User: The target is the heme-degrading monooxygenase HmoA from Actinomycetes.

Target sequence: MALEIALIDVVAGQEEAFEAAYREARRQLTAAGALSIRMTRGIETPTRFVLLVEWDSVETHEAFRAGEGFPIWRGLIGPHFANAPHVEHFNDVEG

Starting nanobody, numbered sequentially along its chain: QVQLVESGGGVVQTGDSLMLSCTVSGHISSNSFIGWFRQTPRKQREFVAAIISGVDIEIYGNSVKGRFTVSRDNAKNMVYLRMNSLKPEDTAVYFCAVQGPDSWAIRRPEDYAYWGQGTQVTVSS

Modelled complex:
Amino acid sequence: MALEIALIDVVAGQEEAFEAAYREARRQLTAAGALSIRMTRGIETPTRFVLLVEWDSVETHEAFRAGEGFPIWRGLIGPHFANAPHVEHFNDVEG
Amino acid sequence: QVQLVESGGGVVQTGDSLMLSCTVSGHISSNSFIGWFRQTPRKQREFVAAIISGVDIEIYGNSVKGRFTVSRDNAKNMVYLRMNSLKPEDTAVYFCAVQGPDSWAIRRPEDYAYWGQGTQVTVSS
Repeated sequence: MALEIALIDVVAGQEEAFEAAYREARRQLTAAGALSIRMTRGIETPTRFVLLVEWDSVETHEAFRAGEGFPIWRGLIGPHFANAPHVEHFNDVEG
Repeated sequence: QVQLVESGGGVVQTGDSLMLSCTVSGHISSNSFIGWFRQTPRKQREFVAAIISGVDIEIYGNSVKGRFTVSRDNAKNMVYLRMNSLKPEDTAVYFCAVQGPDSWAIRRPEDYAYWGQGTQVTVSS
């Protein structure tokens, strides 16, 4: 299991449009095998969002990025990005 | 190795329509945006519209939404910009461009790696 963290800066004034686009686009992640999906908006910096997605492996996430759902996902949410998202994957720390 | 050539520019009157074409040659990713930008002598390039290469997802700048339509003919490797209800404020050099492979943002000129030479559109009052 791998946790994807995507730090997303949204163009100022487009936050609500981004949220609406995300609600439409998230089905592409579930269709690609995402085990859980959580989108969060910054309290201190409301233009900043963190997307958390659980995948069974990094390779599953990479397969999504190579698949037919990714252009749809990117086309819906990407217009709102102020810059390139920062994306990393993490393992659980047991305990 | 992507080349872009715009055509269809010209002089028209306020209220007219015009269609610009962009011939795209070379390989582009199915998840890349192909965009239209415009520039006047006093300003930086302004985002006009974009379409994603592999699907029919279209993005418009606020100043042209409802008046302009971007479309694609994949069989001809063409992207089009149909401009309706033209205004003098639409006078500019129009460029088509292809997004760089590592870019996710679509509205900034710096996110585009390949550019055409531009075509002039002049709208008389």

All structures and outcomes here are computed predictions, not laboratory measurements.

What does leucine in place of Asn31, in the nanobody's CDR1, do?

Expert: The predicted effect is negative. Neither this variant nor the starting nanobody is placed reliably on the target, so contacts cannot explain it. The start remains the working design.

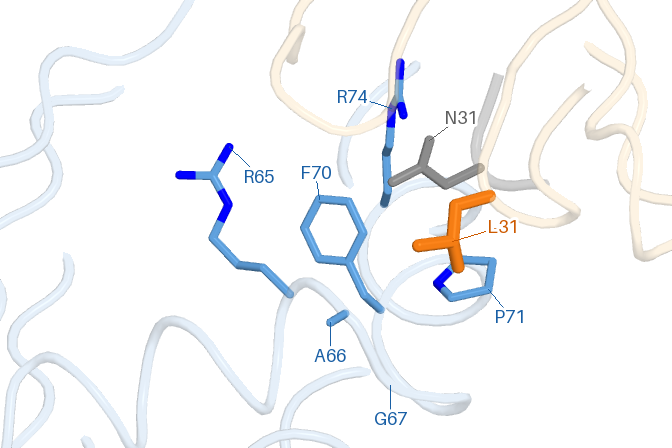
Leucine in place of Asn31 near target Ala66, Pro71 and Arg74, with the old side chain gray, the new one orange and target residues blue. Throughout, dashed lines are the polar contacts of just the one model drawn; a bond that most other predictions lack is treated as absent in the text.

User: What about valine for Ser30 in CDR1, glutamine for Ile52 in CDR2, and leucine for Ile106 and alanine for Arg108 in CDR3?

Expert: Computed binding stays about the same. The nanobody's position is still uncertain, leaving no contacts to compare, and these substitutions are not kept.

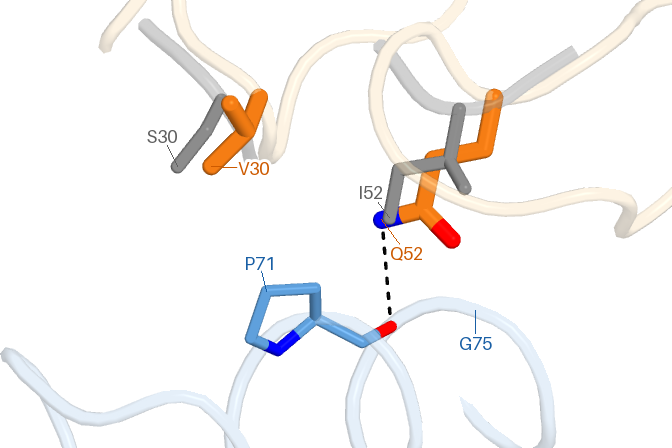
Glutamine in place of Ile52 and valine in place of Ser30, with target Pro71 and Gly75.

User: And leucine in place of Phe33, in CDR1?

Expert: It is predicted to diminish binding. An aromatic ring gives way to a smaller, branched side chain, but without a dependable pose the cause is unclear.

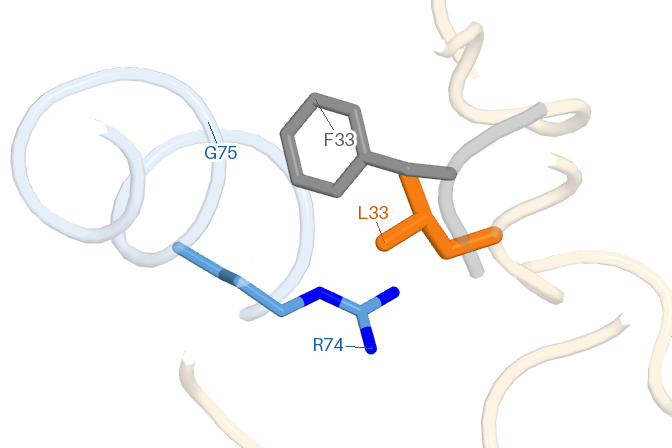
Leucine in place of Phe33, with target Arg74 and Gly75.

User: Suppose serine replaces Phe33, and asparagine replaces Ser30?

Expert: That is a predicted loss, again with no trustworthy contacts. Both variants lacking Phe33 fare worse, hinting that its ring is useful, though here the other substitution could contribute.

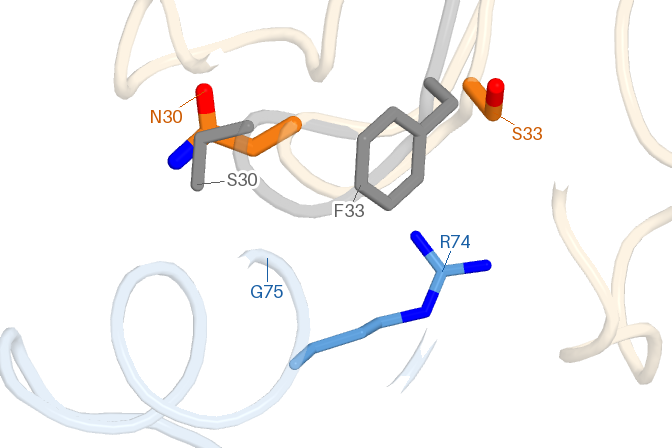
Serine in place of Phe33 and asparagine in place of Ser30, with target Arg74 and Gly75.

User: How about leucine in place of each of Asn31, Ile57 in CDR2 and Arg107 in CDR3, plus glycine for Ser103 in CDR3?

Expert: Computed binding goes down. The loops become more hydrophobic, yet no convincing placement emerges, and no single substitution can be blamed.

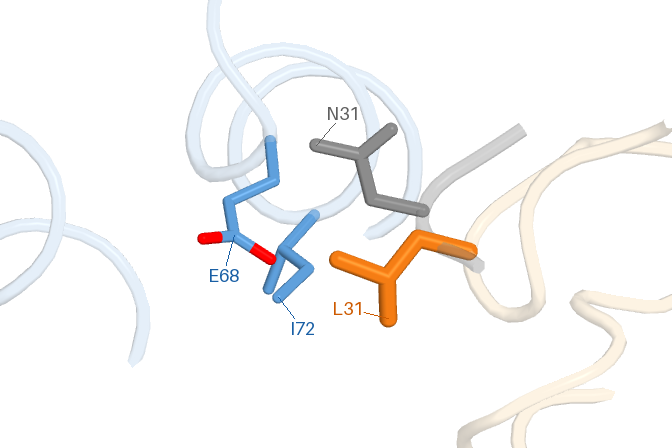
Leucine in place of Asn31, with the old binder laid onto the new pose and target Glu68 and Ile72 drawn.

User: What happens with tyrosine for Ile57 and tryptophan for Ile59 in CDR2, and phenylalanine for Ala105 and tyrosine for Arg107 in CDR3?

Expert: The predicted effect is negative. Aromatic rings can bury considerable surface when they fit, but the pose remains unresolved, so contacts offer no explanation.

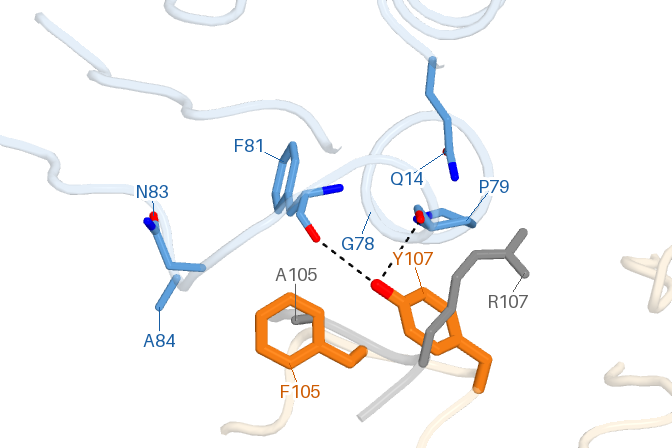
Phenylalanine in place of Ala105 and tyrosine in place of Arg107, with target Pro79, Phe81 and Asn83.

User: And glycine in place of Glu110, in CDR3?

Expert: A predicted loss follows. This removes a negative charge and allows more backbone flexibility, but no reliable complex shows whether either matters. The working design is still the starting sequence.

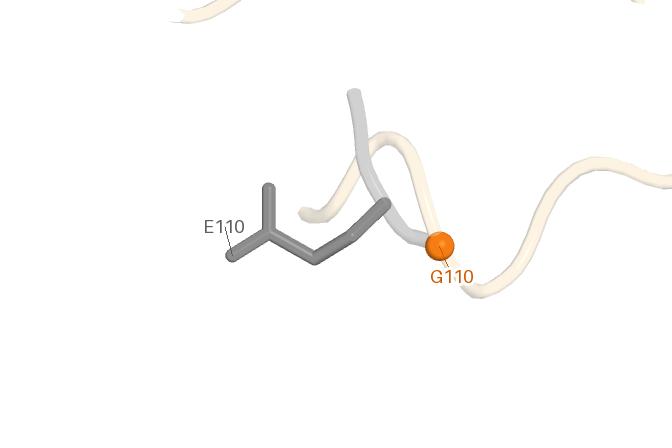
Glycine in place of Glu110, with no target residue close enough to draw.

User: What about leucine for Asn31, alanine for Ile52, methionine for Ile57 and glycine for Ser103?

Expert: The modelled interface improves, and this becomes the working design. The nanobody now has a credible pose along a helical stretch of the target. Leu31 rests against target Ala66 and Pro71, and Met57 against target Ile72 and Gly75, nonpolar surfaces that suit these hydrophobic side chains. Gly103 grazes target Arg74, while Ala52 makes no consistent contact.

Credit belongs to the combination. Leu31 alone was unfavorable, as was an earlier set containing both Leu31 and Gly103, so their value seems to depend on the surrounding residues.

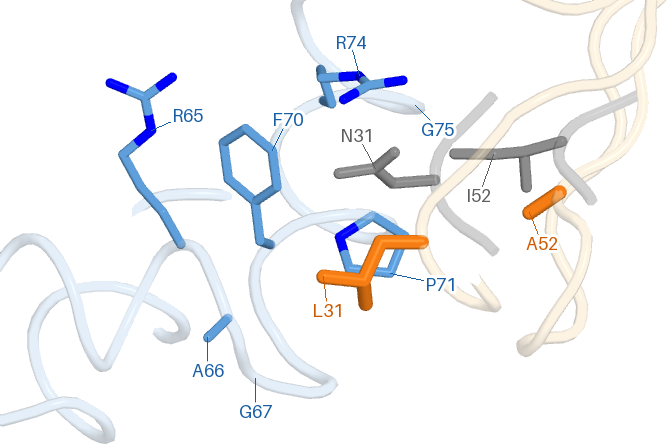
Leucine in place of Asn31 and alanine in place of Ile52, with target Ala66, Pro71 and Gly75.

User: From there, what do tryptophan for Phe33, histidine for Gly103, leucine for Ile106 and serine for Arg107 do?

Expert: Computed binding goes down sharply, and the pose becomes unreliable. In the working design, Phe33 lies against target Pro71, Arg74 and Gly75, and Gly103 skims that same arginine. Ile106 covers target Gly78 and Pro79, while Arg107 leans on that proline and hydrogen-bonds to its backbone. Larger residues at 33 and 103 may crowd the helix, but their effects cannot be separated from the rest.

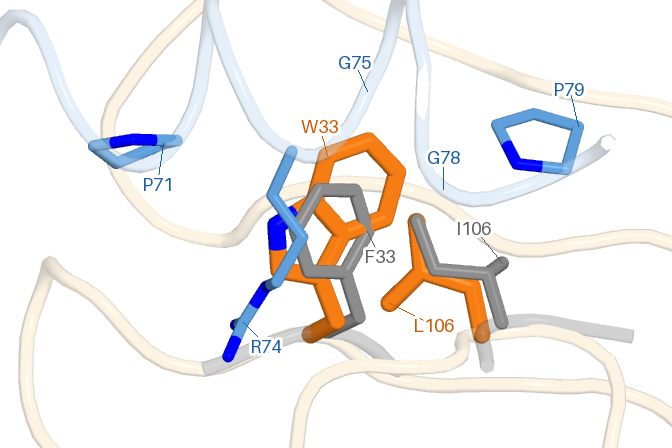
Tryptophan in place of Phe33 and leucine in place of Ile106, with target Pro71, Arg74, Gly75, Gly78 and Pro79.

User: What about just alanine in place of Arg107?

Expert: It is predicted to boost binding, and Ala107 joins the working design. Arginine's packing and hydrogen bond with target Pro79 give way to a faint touch, so the contacts do not explain the gain. Possibly, immobilizing and partly desolvating a long, charged side chain costs more than that bond repays.

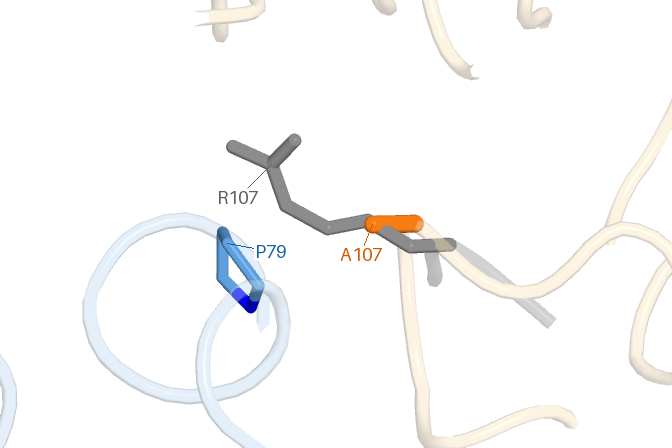
Alanine in place of Arg107, beside target Pro79.

User: And serine in place of Leu31?

Expert: The modelled interface deteriorates badly. Ser31 retains the backbone hydrogen bond to target Arg74, but trades leucine's packing against target Ala66 and Pro71 for contact with Phe70. In CDR3, backbone hydrogen bonds from Gly100 to target Arg74 and from Ile106 to target Gly78 disappear. In this pose, leucine's hydrophobic bulk seems to help seat the neighboring loop too. Leu31 stays.

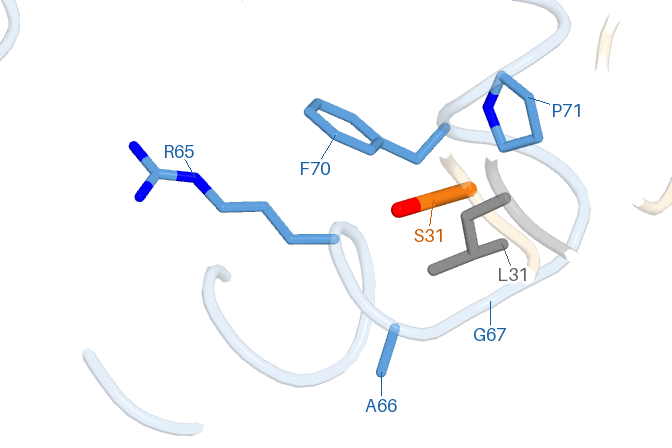
Serine in place of Leu31, with target Ala66, Phe70 and Pro71.

User: What if glycine replaces Leu31, aspartate replaces Val55 in CDR2, leucine replaces Ile106, and arginine returns in place of Ala107?

Expert: That brings a large predicted loss, with no dependable pose left. Glycine removes the side chain covering target Ala66 and Pro71. Val55 was nestled against target Glu68, Pro71 and Ile72, where aspartate could be repelled by the glutamate. Leucine reshapes the residue lying over target Gly78 and Pro79, and arginine reverses a favorable substitution. Any of these could contribute.

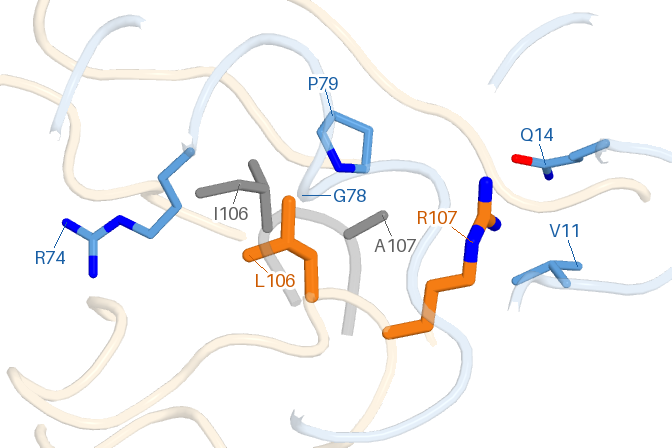
Leucine in place of Ile106 and arginine in place of Ala107, with target Arg74, Gly78 and Pro79.

User: How do valine for Ser53, in CDR2, and lysine for Arg108 fare?

Expert: Together they give a predicted gain, and both enter the working design. Position 53 has no lasting target contact as either residue. Lys108 keeps the positive charge but lies against Ala82 in a target loop, whereas arginine lay against Asn83. That small shift does not clearly explain the gain, and neither substitution is tested alone.

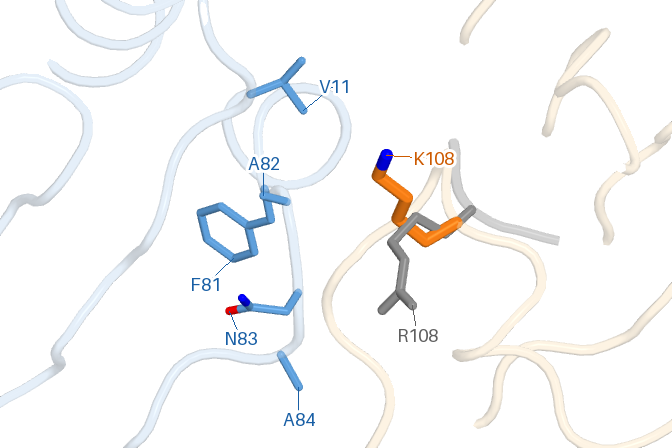
Lysine in place of Arg108, with target Ala82 and Asn83.

User: What about histidine in place of Gln99, in CDR3?

Expert: The predicted effect is strongly negative. Histidine still hydrogen-bonds to target Arg74, as glutamine does. However, the nanobody's Ile106 now contacts that arginine, losing its backbone hydrogen bond with target Gly78 and its packing against Gly78 and Pro79. The stiffer ring may preserve the local bond at the cost of displacing the loop. Gln99 stays.

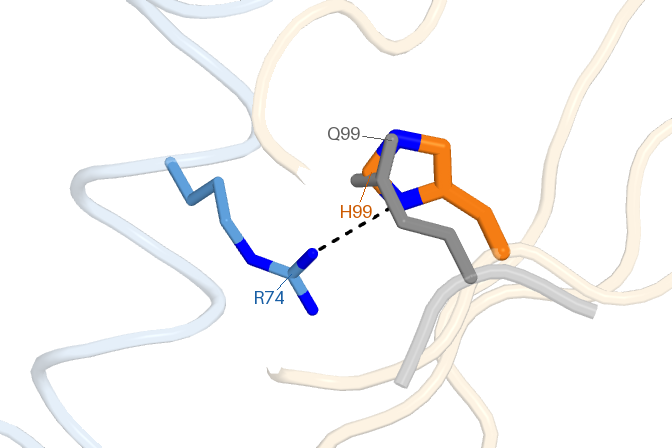
Histidine in place of Gln99, beside target Arg74.

User: And serine in place of Asp111, also in CDR3?

Expert: Computed binding falls steeply. Asp111 only brushes target Ala84, and serine makes no regular contact, a difference that seems too small to explain this. Elsewhere, though, Trp104 loses contact with target Phe70, and Ile106 loses its backbone bond with target Gly78. Aspartate may help hold CDR3 in shape, and it is retained.

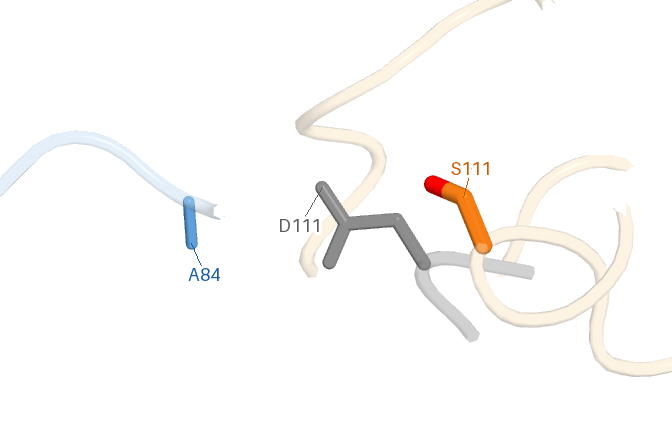
Serine in place of Asp111, with target Ala84.

User: What does aspartate do in place of both Ser32 in CDR1 and Ala113 in CDR3?

Expert: The modelled interface deteriorates, so neither is kept. These positions make no stable target contact before or after, yet the nanobody's Val55 loses its packing against target Glu68. The added negative charges may shift the loops indirectly, but the contacts do not settle the cause.

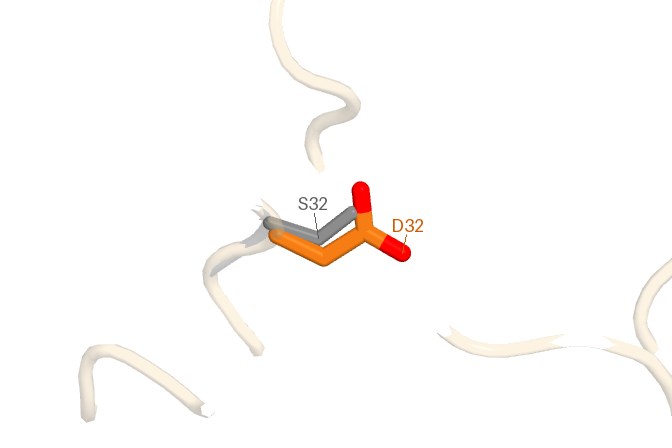
Aspartate in place of Ser32, with no target residue close enough to draw.

User: And threonine in place of Val55?

Expert: It is predicted to diminish binding greatly. Valine sits against target Glu68 and Pro71, whereas threonine loses the proline and scarcely reaches the glutamate. New contacts from Ile106 to target Arg74 and from Ala107 to target Pro79 do not compensate. Threonine is nearly valine's shape, with a hydroxyl replacing a methyl, which suggests this spot needs a nonpolar surface. Val55 stays.

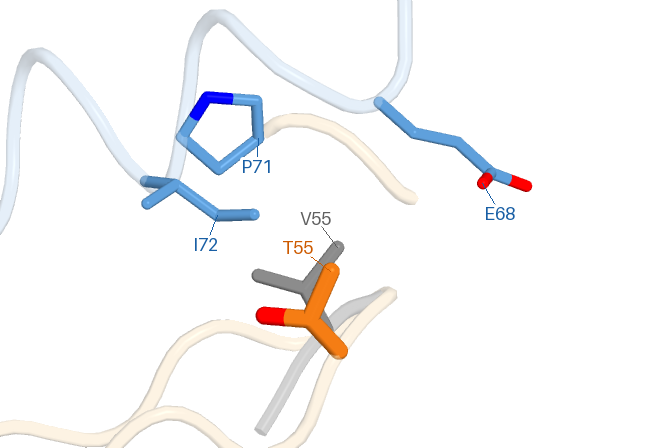
Threonine in place of Val55, with target Glu68, Pro71 and Ile72.

User: What about proline for Leu31, histidine for Gln99, leucine for Gly103 and tyrosine for Trp104, in CDR3?

Expert: The result is a heavy predicted loss, and the nanobody no longer has a convincing placement. In the working design, Leu31, Gln99 and Gly103 all hydrogen-bond to target Arg74, the leucine and glycine through their backbones. Trp104 fits against target Phe70, Phe81, Ala84 and Pro85. Proline restricts the backbone, leucine adds bulk beside the arginine, and tyrosine offers less ring surface. His99 was already very unfavorable alone, so the others' shares are unknown.

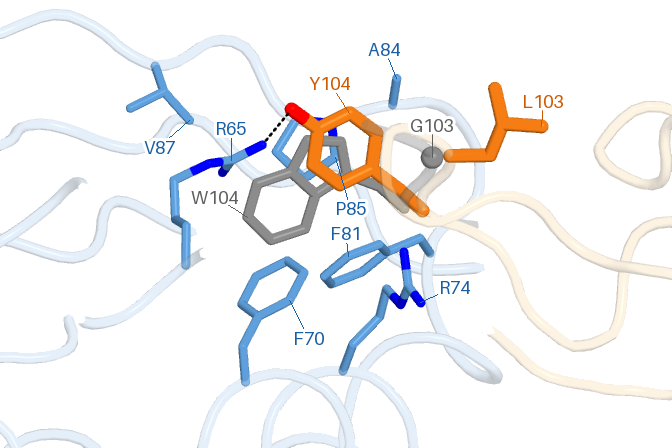
Tyrosine in place of Trp104 and leucine in place of Gly103, with target Phe70, Arg74, Phe81, Ala84 and Pro85.

User: Which design is best overall?

Expert: The working design, carrying Leu31, Ala52, Val53, Met57, Gly103, Ala107 and Lys108. Its predicted binding is far better than the start's, although confidence in its interface is only moderate.

Its sequence: QVQLVESGGGVVQTGDSLMLSCTVSGHISSLSFIGWFRQTPRKQREFVAAIAVGVDMEIYGNSVKGRFTVSRDNAKNMVYLRMNSLKPEDTAVYFCAVQGPDGWAIAKPEDYAYWGQGTQVTVSS

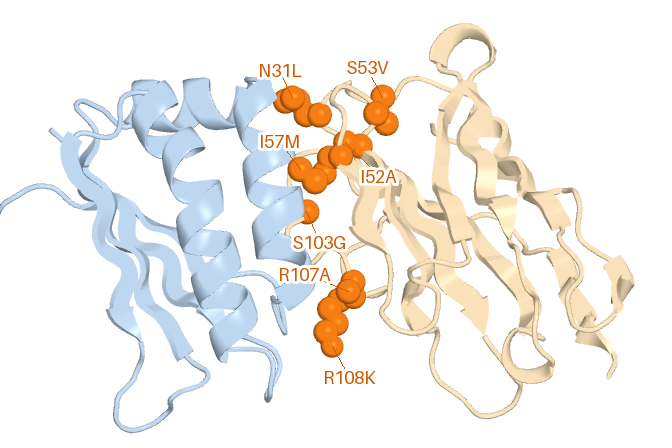
The whole final complex, with the target pale blue, the binder pale orange and side chains that differ from the start as orange spheres.

User: What does this target want from a binder?

Expert: The predictions favor hydrophobic side chains along the target's helical face. Binder Leu31, Phe33 and Val55 surround target Pro71, while Met57 covers target Ile72, Gly75 and Leu76, and Ile59 meets target Gly75 and Pro79. Single substitutions support leucine at 31 and valine at 55 most directly.

Target Arg74 is the polar center, hydrogen-bonding with binder Gln99 and the backbones of Leu31, Gly100 and Gly103. Binder Asp102 adds a salt bridge to target Arg65, though it is never varied.

CDR3 also presents the large ring of Trp104 to target Phe70, Phe81, Ala84 and Pro85, while Ile106 rests on target Gly78 and Pro79 and bonds backbone to backbone with the glycine. Binder Ala105 and Lys108 meet target Asn83 and Ala82, respectively. The predictions prefer alanine to arginine at 107, and favor keeping Asp111 despite its minimal contact.

They disfavor small polar residues at 31 and 55, histidine at 99 and, less certainly, bulk at 103 or aspartates at 32 and 113. Several large predicted losses coincide with Ile106 losing its bond to target Gly78, so the modelled interface seems to need both nonpolar coverage of the helix and an undisturbed CDR3.